The target, a DUF3299 domain-containing protein from a Saprospiraceae bacterium: MIFNLSVVIGINAQSKDMWTTLGLVTFRTSYNPEYMMETKIPKISGAVEKIDGTIIEVEGYIIPLTGQISQSHFMLSKFPQSTCFFCGKAGPETAMQVFMKNNQKVKITERKVKVKGTLLVNPKDASSLLYTLENAEIFEL

The starting design, a 79-residue helical minibinder: MSLEEAAEKYISLIAKDPAGLSSPEGQRLFNEVYEEVKKKVPDITEKEVRRKVVNLAFQMPPDEAVEFFLRLVEKEARQ

The two are predicted to dock like this:
Amino acid sequence: MIFNLSVVIGINAQSKDMWTTLGLVTFRTSYNPEYMMETKIPKISGAVEKIDGTIIEVEGYIIPLTGQISQSHFMLSKFPQSTCFFCGKAGPETAMQVFMKNNQKVKITERKVKVKGTLLVNPKDASSLLYTLENAEIFEL
Amino acid sequence: MSLEEAAEKYISLIAKDPAGLSSPEGQRLFNEVYEEVKKKVPDITEKEVRRKVVNLAFQMPPDEAVEFFLRLVEKEARQ
């Protein structure tokens, strides 16, 4: 009898931090003639390319974009909002835009949540976050 | 207030304290940004303006975010 179970389980079933995979990106600075200024150009890994357009689950912290108690569009961050969020030290790979399925409203919480949705990788739009989750569902941890 | 002034105030606010995204002052400043952008790009939505300005503020230091945002609006206005 041959054991052939360990490799598959070790890759997907035991990973609890999607941010590790999403962090497999590097940046270079290049002149962008469209905006007439220097912009950072991401080079995404094969691991990120494989999950582009697929349904993924990400655990993180809600960053609300308005004063509403419930929102259907927000940022999900690897880090809690109380860290230096907009100081320019966090890279684009540490957050994402989230658009809830059917515009369902989510009550804002400071607790870590799990979000499931379709990943979109936006490496060519300098004005967008690198990552977006669409048609998302949220789960309490 | 001008687009540049509104963008500078809004981005500076949220750069100092991310709670500015959801505060009454932050909402007021964002509304000023949106109204000024809409004058130049009439078909743009509030959601798109918010996405653009917040994304830039997250990705780069405040001064660079303002410059990029102003250039983005100018580009959209020329189309």
């Amino acid at each position: 009898m041959i054991f052939n179970l360990s490799v598959v389980i070790g890759i997907n079933a035991q990973s609890k931090d999607m941010w590790t995979t999403l962090g497999l990106v590097t940046f270079r600075t290049s002149y962008n003639p469209e905006y007439m200024m220097e912009t950072k150009i991401p080079k995404i890994s094969g691991a990120v390319e494989k999950i582009d357009g697929t349904i993924i689950e990400v655990e993180g912290y809600i960053i609300p974009l308005t004063g509403q108690i419930s929102q259907s569009h927000f940022m999900l961050s690897k880090f809690p909002q109380s860290t230096c969020f907009f100081c320019g030290k966090a890279g684009p790979e540490t957050a994402m835009q989230v658009f809830m399925k059917n515009n369902q409203k989510v009550k804002i919480t400071e607790r870590k949540v799990k979000v499931k949705g379709t990943l979109l990788v936006n490496p060519k739009d300098a004005s967008s976050l690198l990552y977006t989750l669409e048609n998302a569902e949220i789960f309490e941890l | 207030m001008s687009l540049e002034e509104a963008a500078e105030k809004y981005i500076s606010l949220i750069a100092k304290d991310p709670a500015g995204l959801s505060s009454p002052e932050g909402q007021r400043l964002f509304n000023e940004v949106y109204e000024e952008v809409k004058k130049k790009v009439p078909d743009i939505t509030e959601k798109e303006v918010r996405r653009k300005v917040v994304n830039l503020a997250f990705q780069m230091p405040p001064d660079e975010a303002v410059e990029f945002f102003l250039r983005l609006v100018e580009k959209e206005a020329r189309q």

The site centres on a hydrophobic patch formed by target M75, F85, F86 and L129, which binder helix 4 covers. Helix 2 meets the loop carrying target Q81, while helix 5 lies against target Y35 and M37. Target residues are always identified as such; all others belong to the binder.

All structures and outcomes here are computed, with no confirmation by experiment. Each design is compared with the baseline, the best design so far.

## Design 1: Q27F

Q27, in helix 3, rests against target T66. Is binding preserved in the Q27F variant?

Prediction: No, it's greatly reduced. The ring lies against target G67 instead, and N55 loses its hydrogen bond to target Q97. A bulky aromatic may fit this loop poorly.

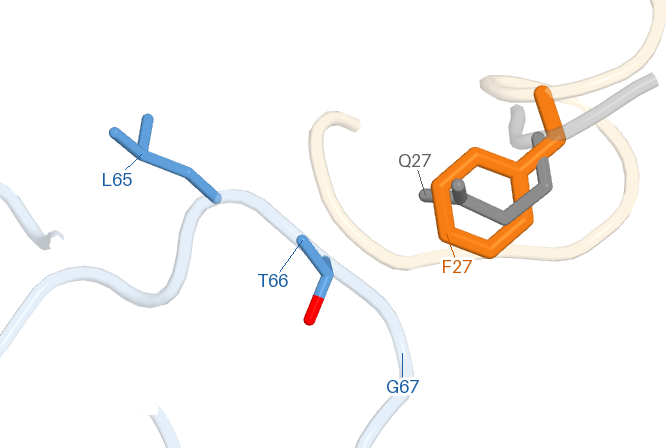
Q27F, with the old side chain gray, the new one orange, and target L65, T66 and G67 blue. Throughout, dashed lines are the polar contacts of just the one model drawn; the text follows the consensus of the predictions, so the two can differ.

## Design 2: F58L

F58, in helix 4, nestles among target M75, F85, F86, A95 and L129. Will the target be bound less tightly after F58L?

Prediction: Yes, less tightly. Leucine loses contact with target A95 and L129, probably because it is too small to span the patch.

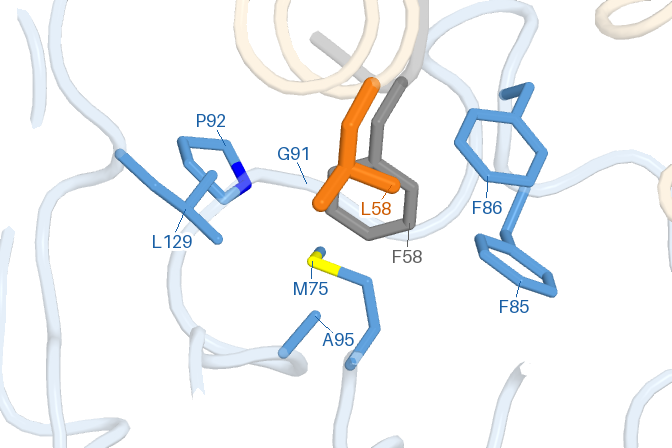
F58L among target M75, F85, F86, A95 and L129.

## Design 3: Q59Y

Q59, in helix 4, hydrogen-bonds to the backbone of target S128 and touches target L129. Briefly: Q59Y and binding?

Prediction: Impairs it. Tyrosine reaches target P92 and bonds to the backbone of target L130 instead, apparently a poor exchange.

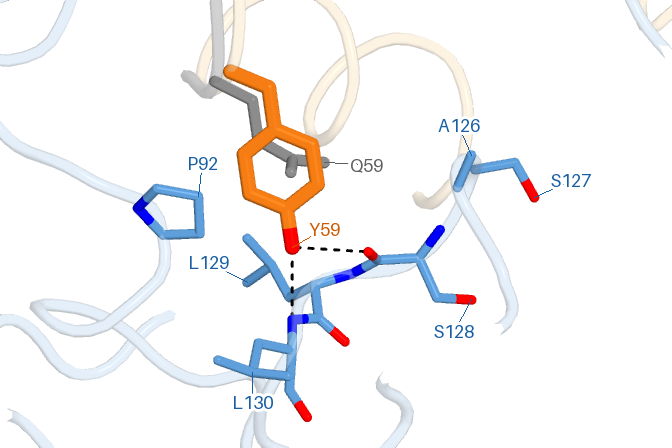
Q59Y beside target P92, S128, L129 and L130.

## Design 4: N55W

N55, in helix 4, hydrogen-bonds to target Q97 and touches target L129. Does N55W favour binding or disfavour it?

Prediction: Neither, it seems. Tryptophan spreads across target L65, M75, Q97, S128 and L129, but lost hydrogen bonds, here and at R50, may offset the extra packing.

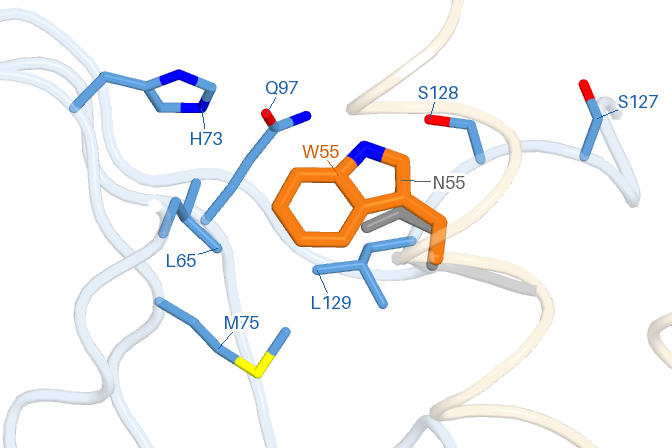
N55W among target L65, M75, Q97, S128 and L129.

## Design 5: A19M

A19, in helix 2, only grazes target Q81. Would A19M disrupt binding?

Prediction: No, it enhances binding, and this becomes the baseline. Methionine settles against target P64 and Q81, while A15 gains a backbone hydrogen bond with target F85 and D17 bonds to target S82. Better seating along this loop may outweigh the hydrogen bonds lost by K52 and N55.

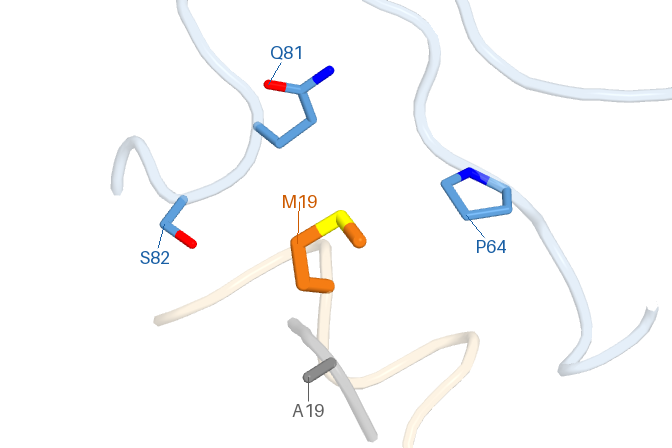
A19M beside target P64, Q81 and S82.

## Design 6: K16H+R50A+E67A

K16, in helix 1, skims target S82 to C84. R50, in helix 4, bonds to the backbone of target L65 and touches target T66, while E67, in helix 5, meets target M37. Is binding preserved in this variant?

Prediction: No, it's sharply reduced. None of the replacements makes firm contact, and the hydrogen bonds from A15 and D17 disappear. Shortening R50 and E67 may remove useful reach.

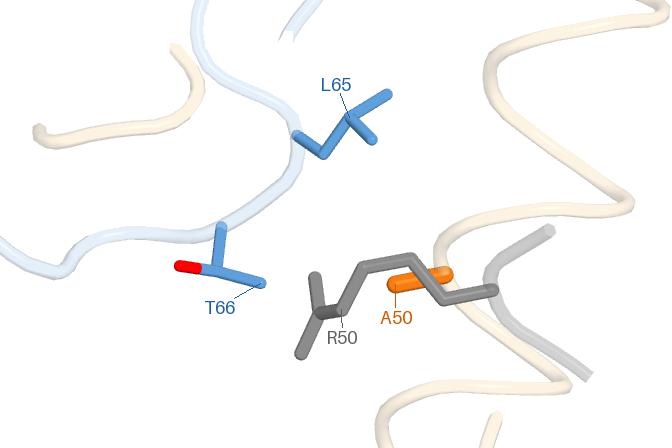
R50A beside target L65 and T66.

## Design 7: R51Q+M60S+R71I

R51 and M60 hardly reach the target. R71, in helix 5, lies against target Y35 and M37 and bonds to the backbone of target Y35 and M36. Will these mutations loosen binding?

Prediction: No, it's about equally tight, and the baseline stays. Isoleucine keeps the packing without the hydrogen bonds, which seem dispensable in this combination.

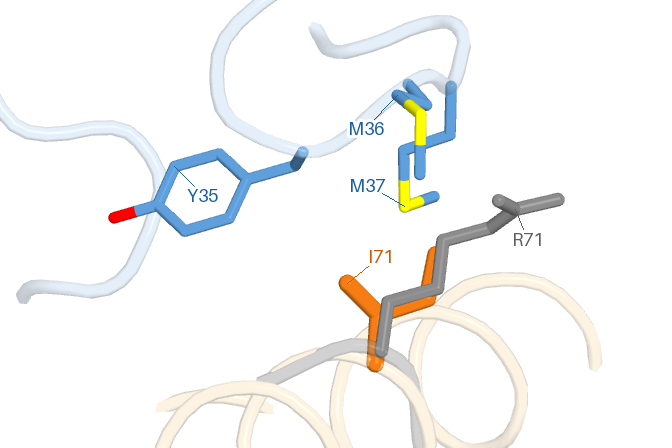
R71I beside target Y35, M36 and M37.

## Design 8: P18D+P61F+E64D

P18, in helix 2, contacts target I63, S82 and F85. Loop residue P61 touches target F86, and E64 forms a salt bridge with target K40. Briefly: this trio and binding?

Prediction: Impairs it. D18 gives up the packing, F61 moves to target C87 and G88, and the shorter D64 loses the salt bridge. A charge probably suits the hydrophobic neighbours of position 18 poorly.

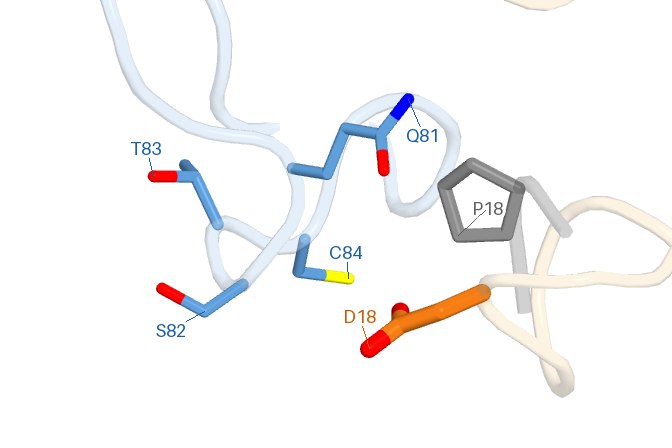
P18D near target Q81 to C84, with the old binder laid onto the new pose.

## Design 9: P18A+N55G+K75R

P18 sits against target I63, S82 and F85, and N55 against target S128 and L129. K75, in helix 5, pairs with target E34. Do these mutations favour binding or disfavour it?

Prediction: They strongly disfavour it. Arginine preserves the salt bridge, but A18 retains only target I63 and G55 makes little contact. Lost packing is a plausible cause, and glycine may also loosen helix 4.

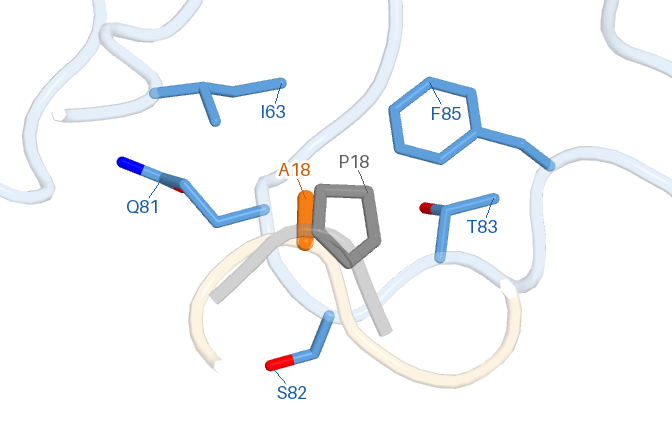
P18A among target I63, S82 and F85.

## Design 10: K16F+F68W+R71V

F68, in helix 5, bridges target Y35, M37 and T39 to target A126 and S127. K16 is peripheral, and R71 bonds to the backbone of target Y35 and M36. Would these mutations disrupt binding?

Prediction: Yes, severely. W68 loses target A126 and S127, V71 loses the hydrogen bonds, and F16 merely brushes target C87. The larger ring at 68 may be unable to bridge both surfaces.

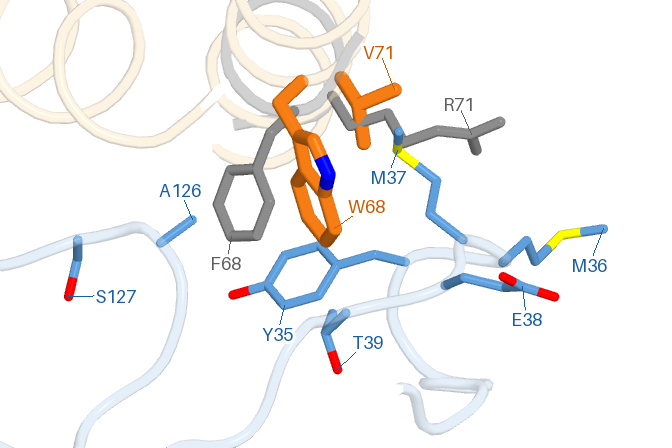
F68W+R71V near target Y35, M37, T39, A126 and S127.

## Design 11: M19G+L21M+Q59N

M19 touches target P64 and Q81, and L21 target L65. In this baseline, Q59 lies against target S128 and L129 and bonds to the backbone of target L130. Is binding preserved in this variant?

Prediction: Preserved and improved, so all three mutations enter the baseline. G19 makes a backbone-to-backbone hydrogen bond with target Q81, M21 keeps target L65, and N59 bonds to the backbone of target A126 and S128. Smaller residues at 19 and 59 may allow a closer approach, though no mutation can be credited alone.

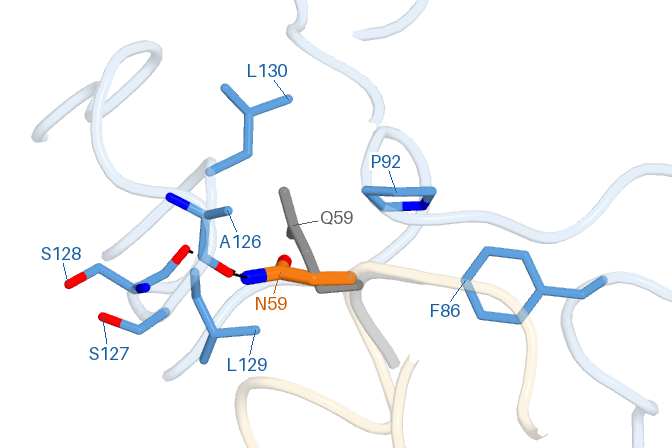
Q59N beside target A126 to L130.

## Design 12: P18V+P61R+R71E

P18 contacts target I63 and F85, P61 target F86, and R71 target Y35 to M37. Will the target be bound less tightly after these mutations?

Prediction: Yes, far less tightly. Valine keeps its neighbours, but A15 and G19 lose their backbone bonds. R61 finds no stable partner, and E71 retains only target Y35. Proline's rigidity may help position the nearby backbone.

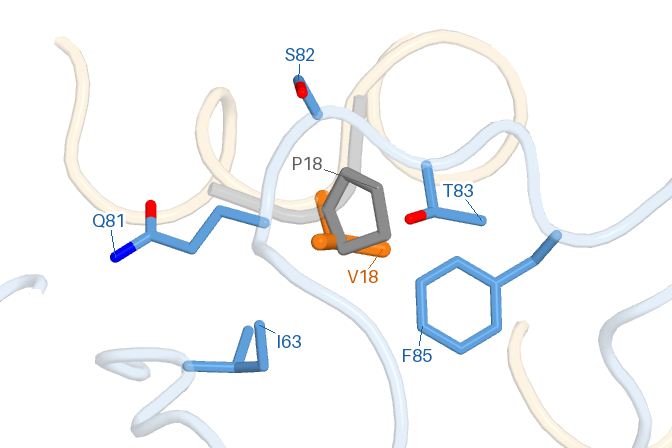
P18V among target I63, Q81 and F85.

## Design 13: E67L

E67 leans on target M37. Briefly: E67L and binding?

Prediction: No appreciable effect, so the baseline stays. Leucine touches the same methionine, suggesting that this contact needs no charge.

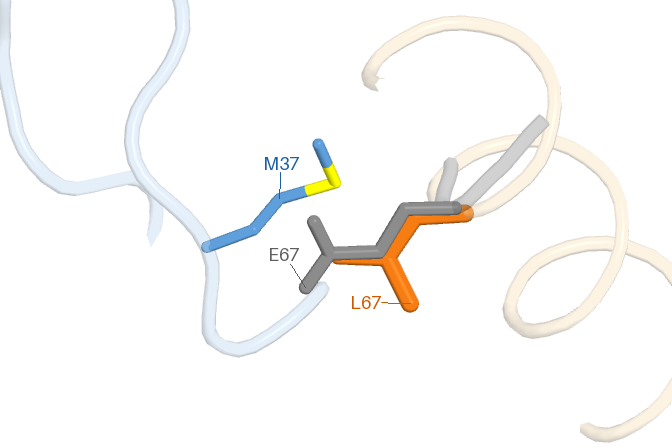
E67L beside target M37.

## Design 14: N59D+P61L+K75M

N59 bonds to the backbone of target A126 and S128, P61 touches target F86, and K75 pairs with target E34. Does this combination favour binding or disfavour it?

Prediction: Disfavours it heavily. L61 keeps its contact, but D59 loses the hydrogen bonds and M75 the salt bridge. Aspartate cannot donate hydrogen bonds to backbone carbonyls, which may explain part of the loss.

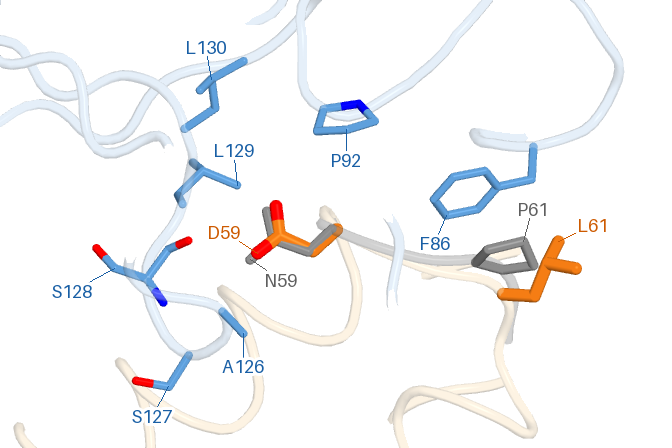
N59D+P61L near target F86, A126 and S128.

## Design 15: M60R

Loop residue M60 only brushes target F86 and A126. Would M60R disrupt binding?

Prediction: No, binding looks undisturbed, and the baseline stays. Arginine bonds to the backbone of target K40 and A126, but hydrogen bonds lost at N55 and N59 may cancel the gain.

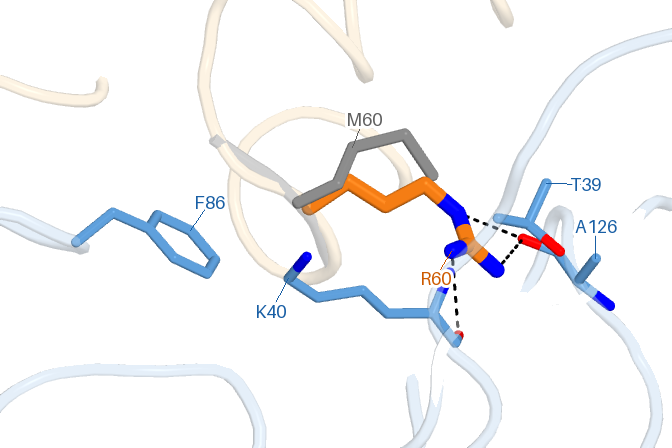
M60R among target K40, F86 and A126.

## Design 16: S22D+F58L+R71A

S22, in helix 2, touches target P64. F58 meets target I63, M75 and F85, and R71 target Y35 to M37. Is binding preserved in this variant?

Prediction: No, it's greatly reduced. D22 bonds to the backbone of target G67, but L58 loses target I63 and A71 scarcely reaches the target. F58L probably contributes, given its predicted cost alone.

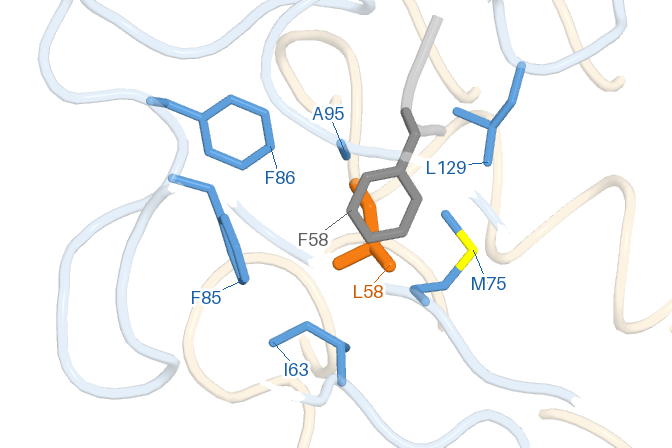
F58L among target I63, M75 and F85.

## Design 17: A15K+P18H+F68I

A15 shares a backbone bond with target F85, P18 touches target I63 and F85, and F68 spans from target Y35 across to target S127. Will these mutations loosen binding?

Prediction: Yes, greatly. K15 has no lasting contact, H18 loses target F85, and I68 holds only target Y35 and M37. The fit seems to suffer on both flanks.

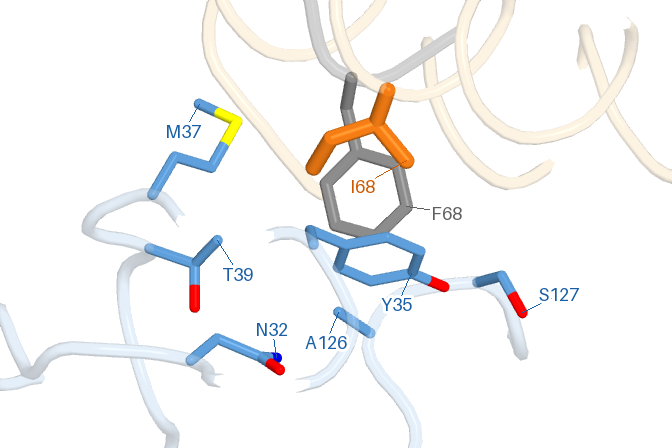
F68I among target Y35, M37, T39, A126 and S127.

## Design 18: D17N+A57W+R71I

D17 rests on target S82, A57 in helix 4 grazes target F86, and R71 engages target Y35 to M37. Briefly: these mutations and binding?

Prediction: They impair it badly. W57 reaches target F85, but contacts are lost at 17, 58, 59, 61 and 71. Since R71I is tolerated in design 7, crowding by tryptophan is a reasonable suspect.

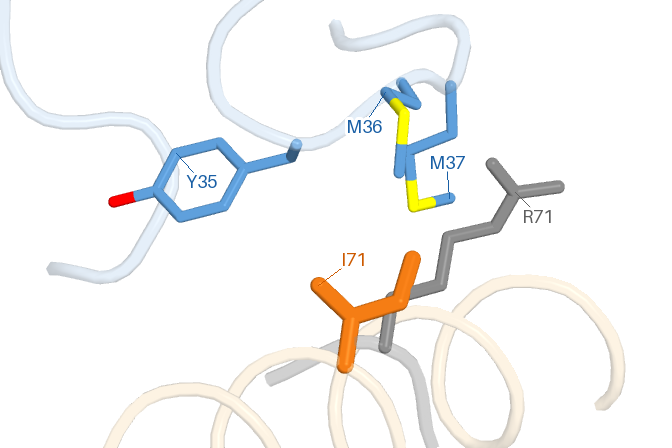
R71I near target Y35, M36 and M37.

## Design 19: R50A+N59H+P61A

R50 touches target T66, N59 bonds to the backbone of target A126 and S128, and P61 meets target F86. Does this combination favour binding or disfavour it?

Prediction: Disfavours it strongly. Both alanines make scant contact, and H59 lies against target P92 and L129 without the hydrogen bonds. The binder shifts, perhaps because several anchors go at once.

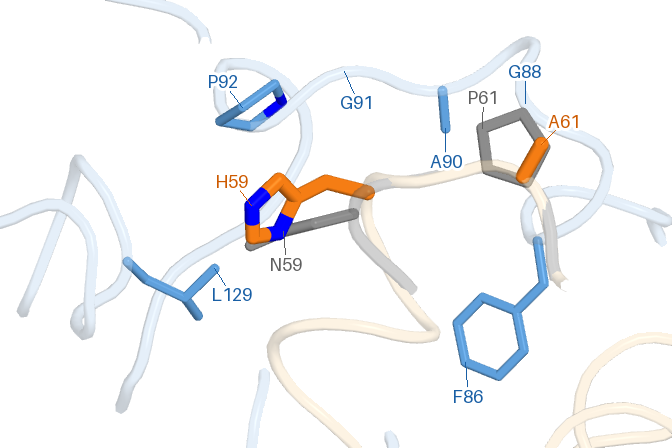
N59H+P61A near target F86, P92 and L129, with the old binder laid onto the new pose.

## What does this target want?

The best overall is design 11: MSLEEAAEKYISLIAKDPGGMSSPEGQRLFNEVYEEVKKKVPDITEKEVRRKVVNLAFNMPPDEAVEFFLRLVEKEARQ

It differs from the start by A19G+L21M+Q59N and is predicted to bind far better.

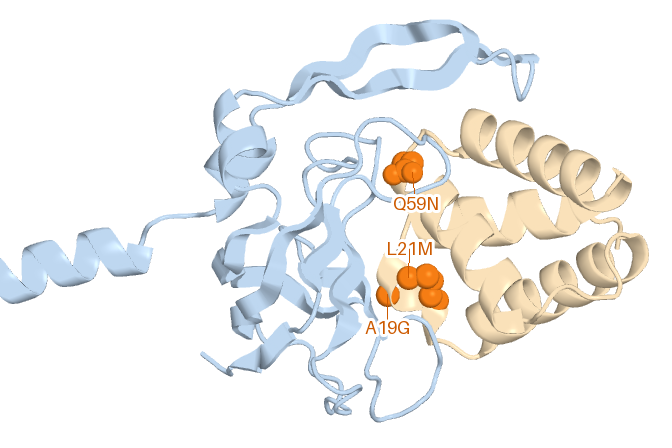
The final complex, with the target pale blue, the binder pale orange and the side chains that differ from the start as orange spheres.

At the centre, the predictions favour phenylalanine at 58, covering target I63, M75 and F85, and a compact, neutral amide at 59, bonding to the backbone of target A126 and S128.

On one flank, they favour small or rigid residues: A15 and G19 pair with the backbone of target F85 and Q81, with P18 packed between them. On the other, they favour F68 bridging target Y35 and A126, with E64 and K75 opposite the charges of target K40 and E34. R50 and P61 add contacts with target T66 and F86. These preferences come from combined mutations, so each is less certain than that for F58.

The predictions argue against shrinking 58, placing rings or an acid at 59, putting phenylalanine at 27, or replacing P18 or F68. Positions 55, 60 and 67 accept larger or more hydrophobic side chains without predicted gain: added contacts seem to count for little when they displace existing hydrogen bonds.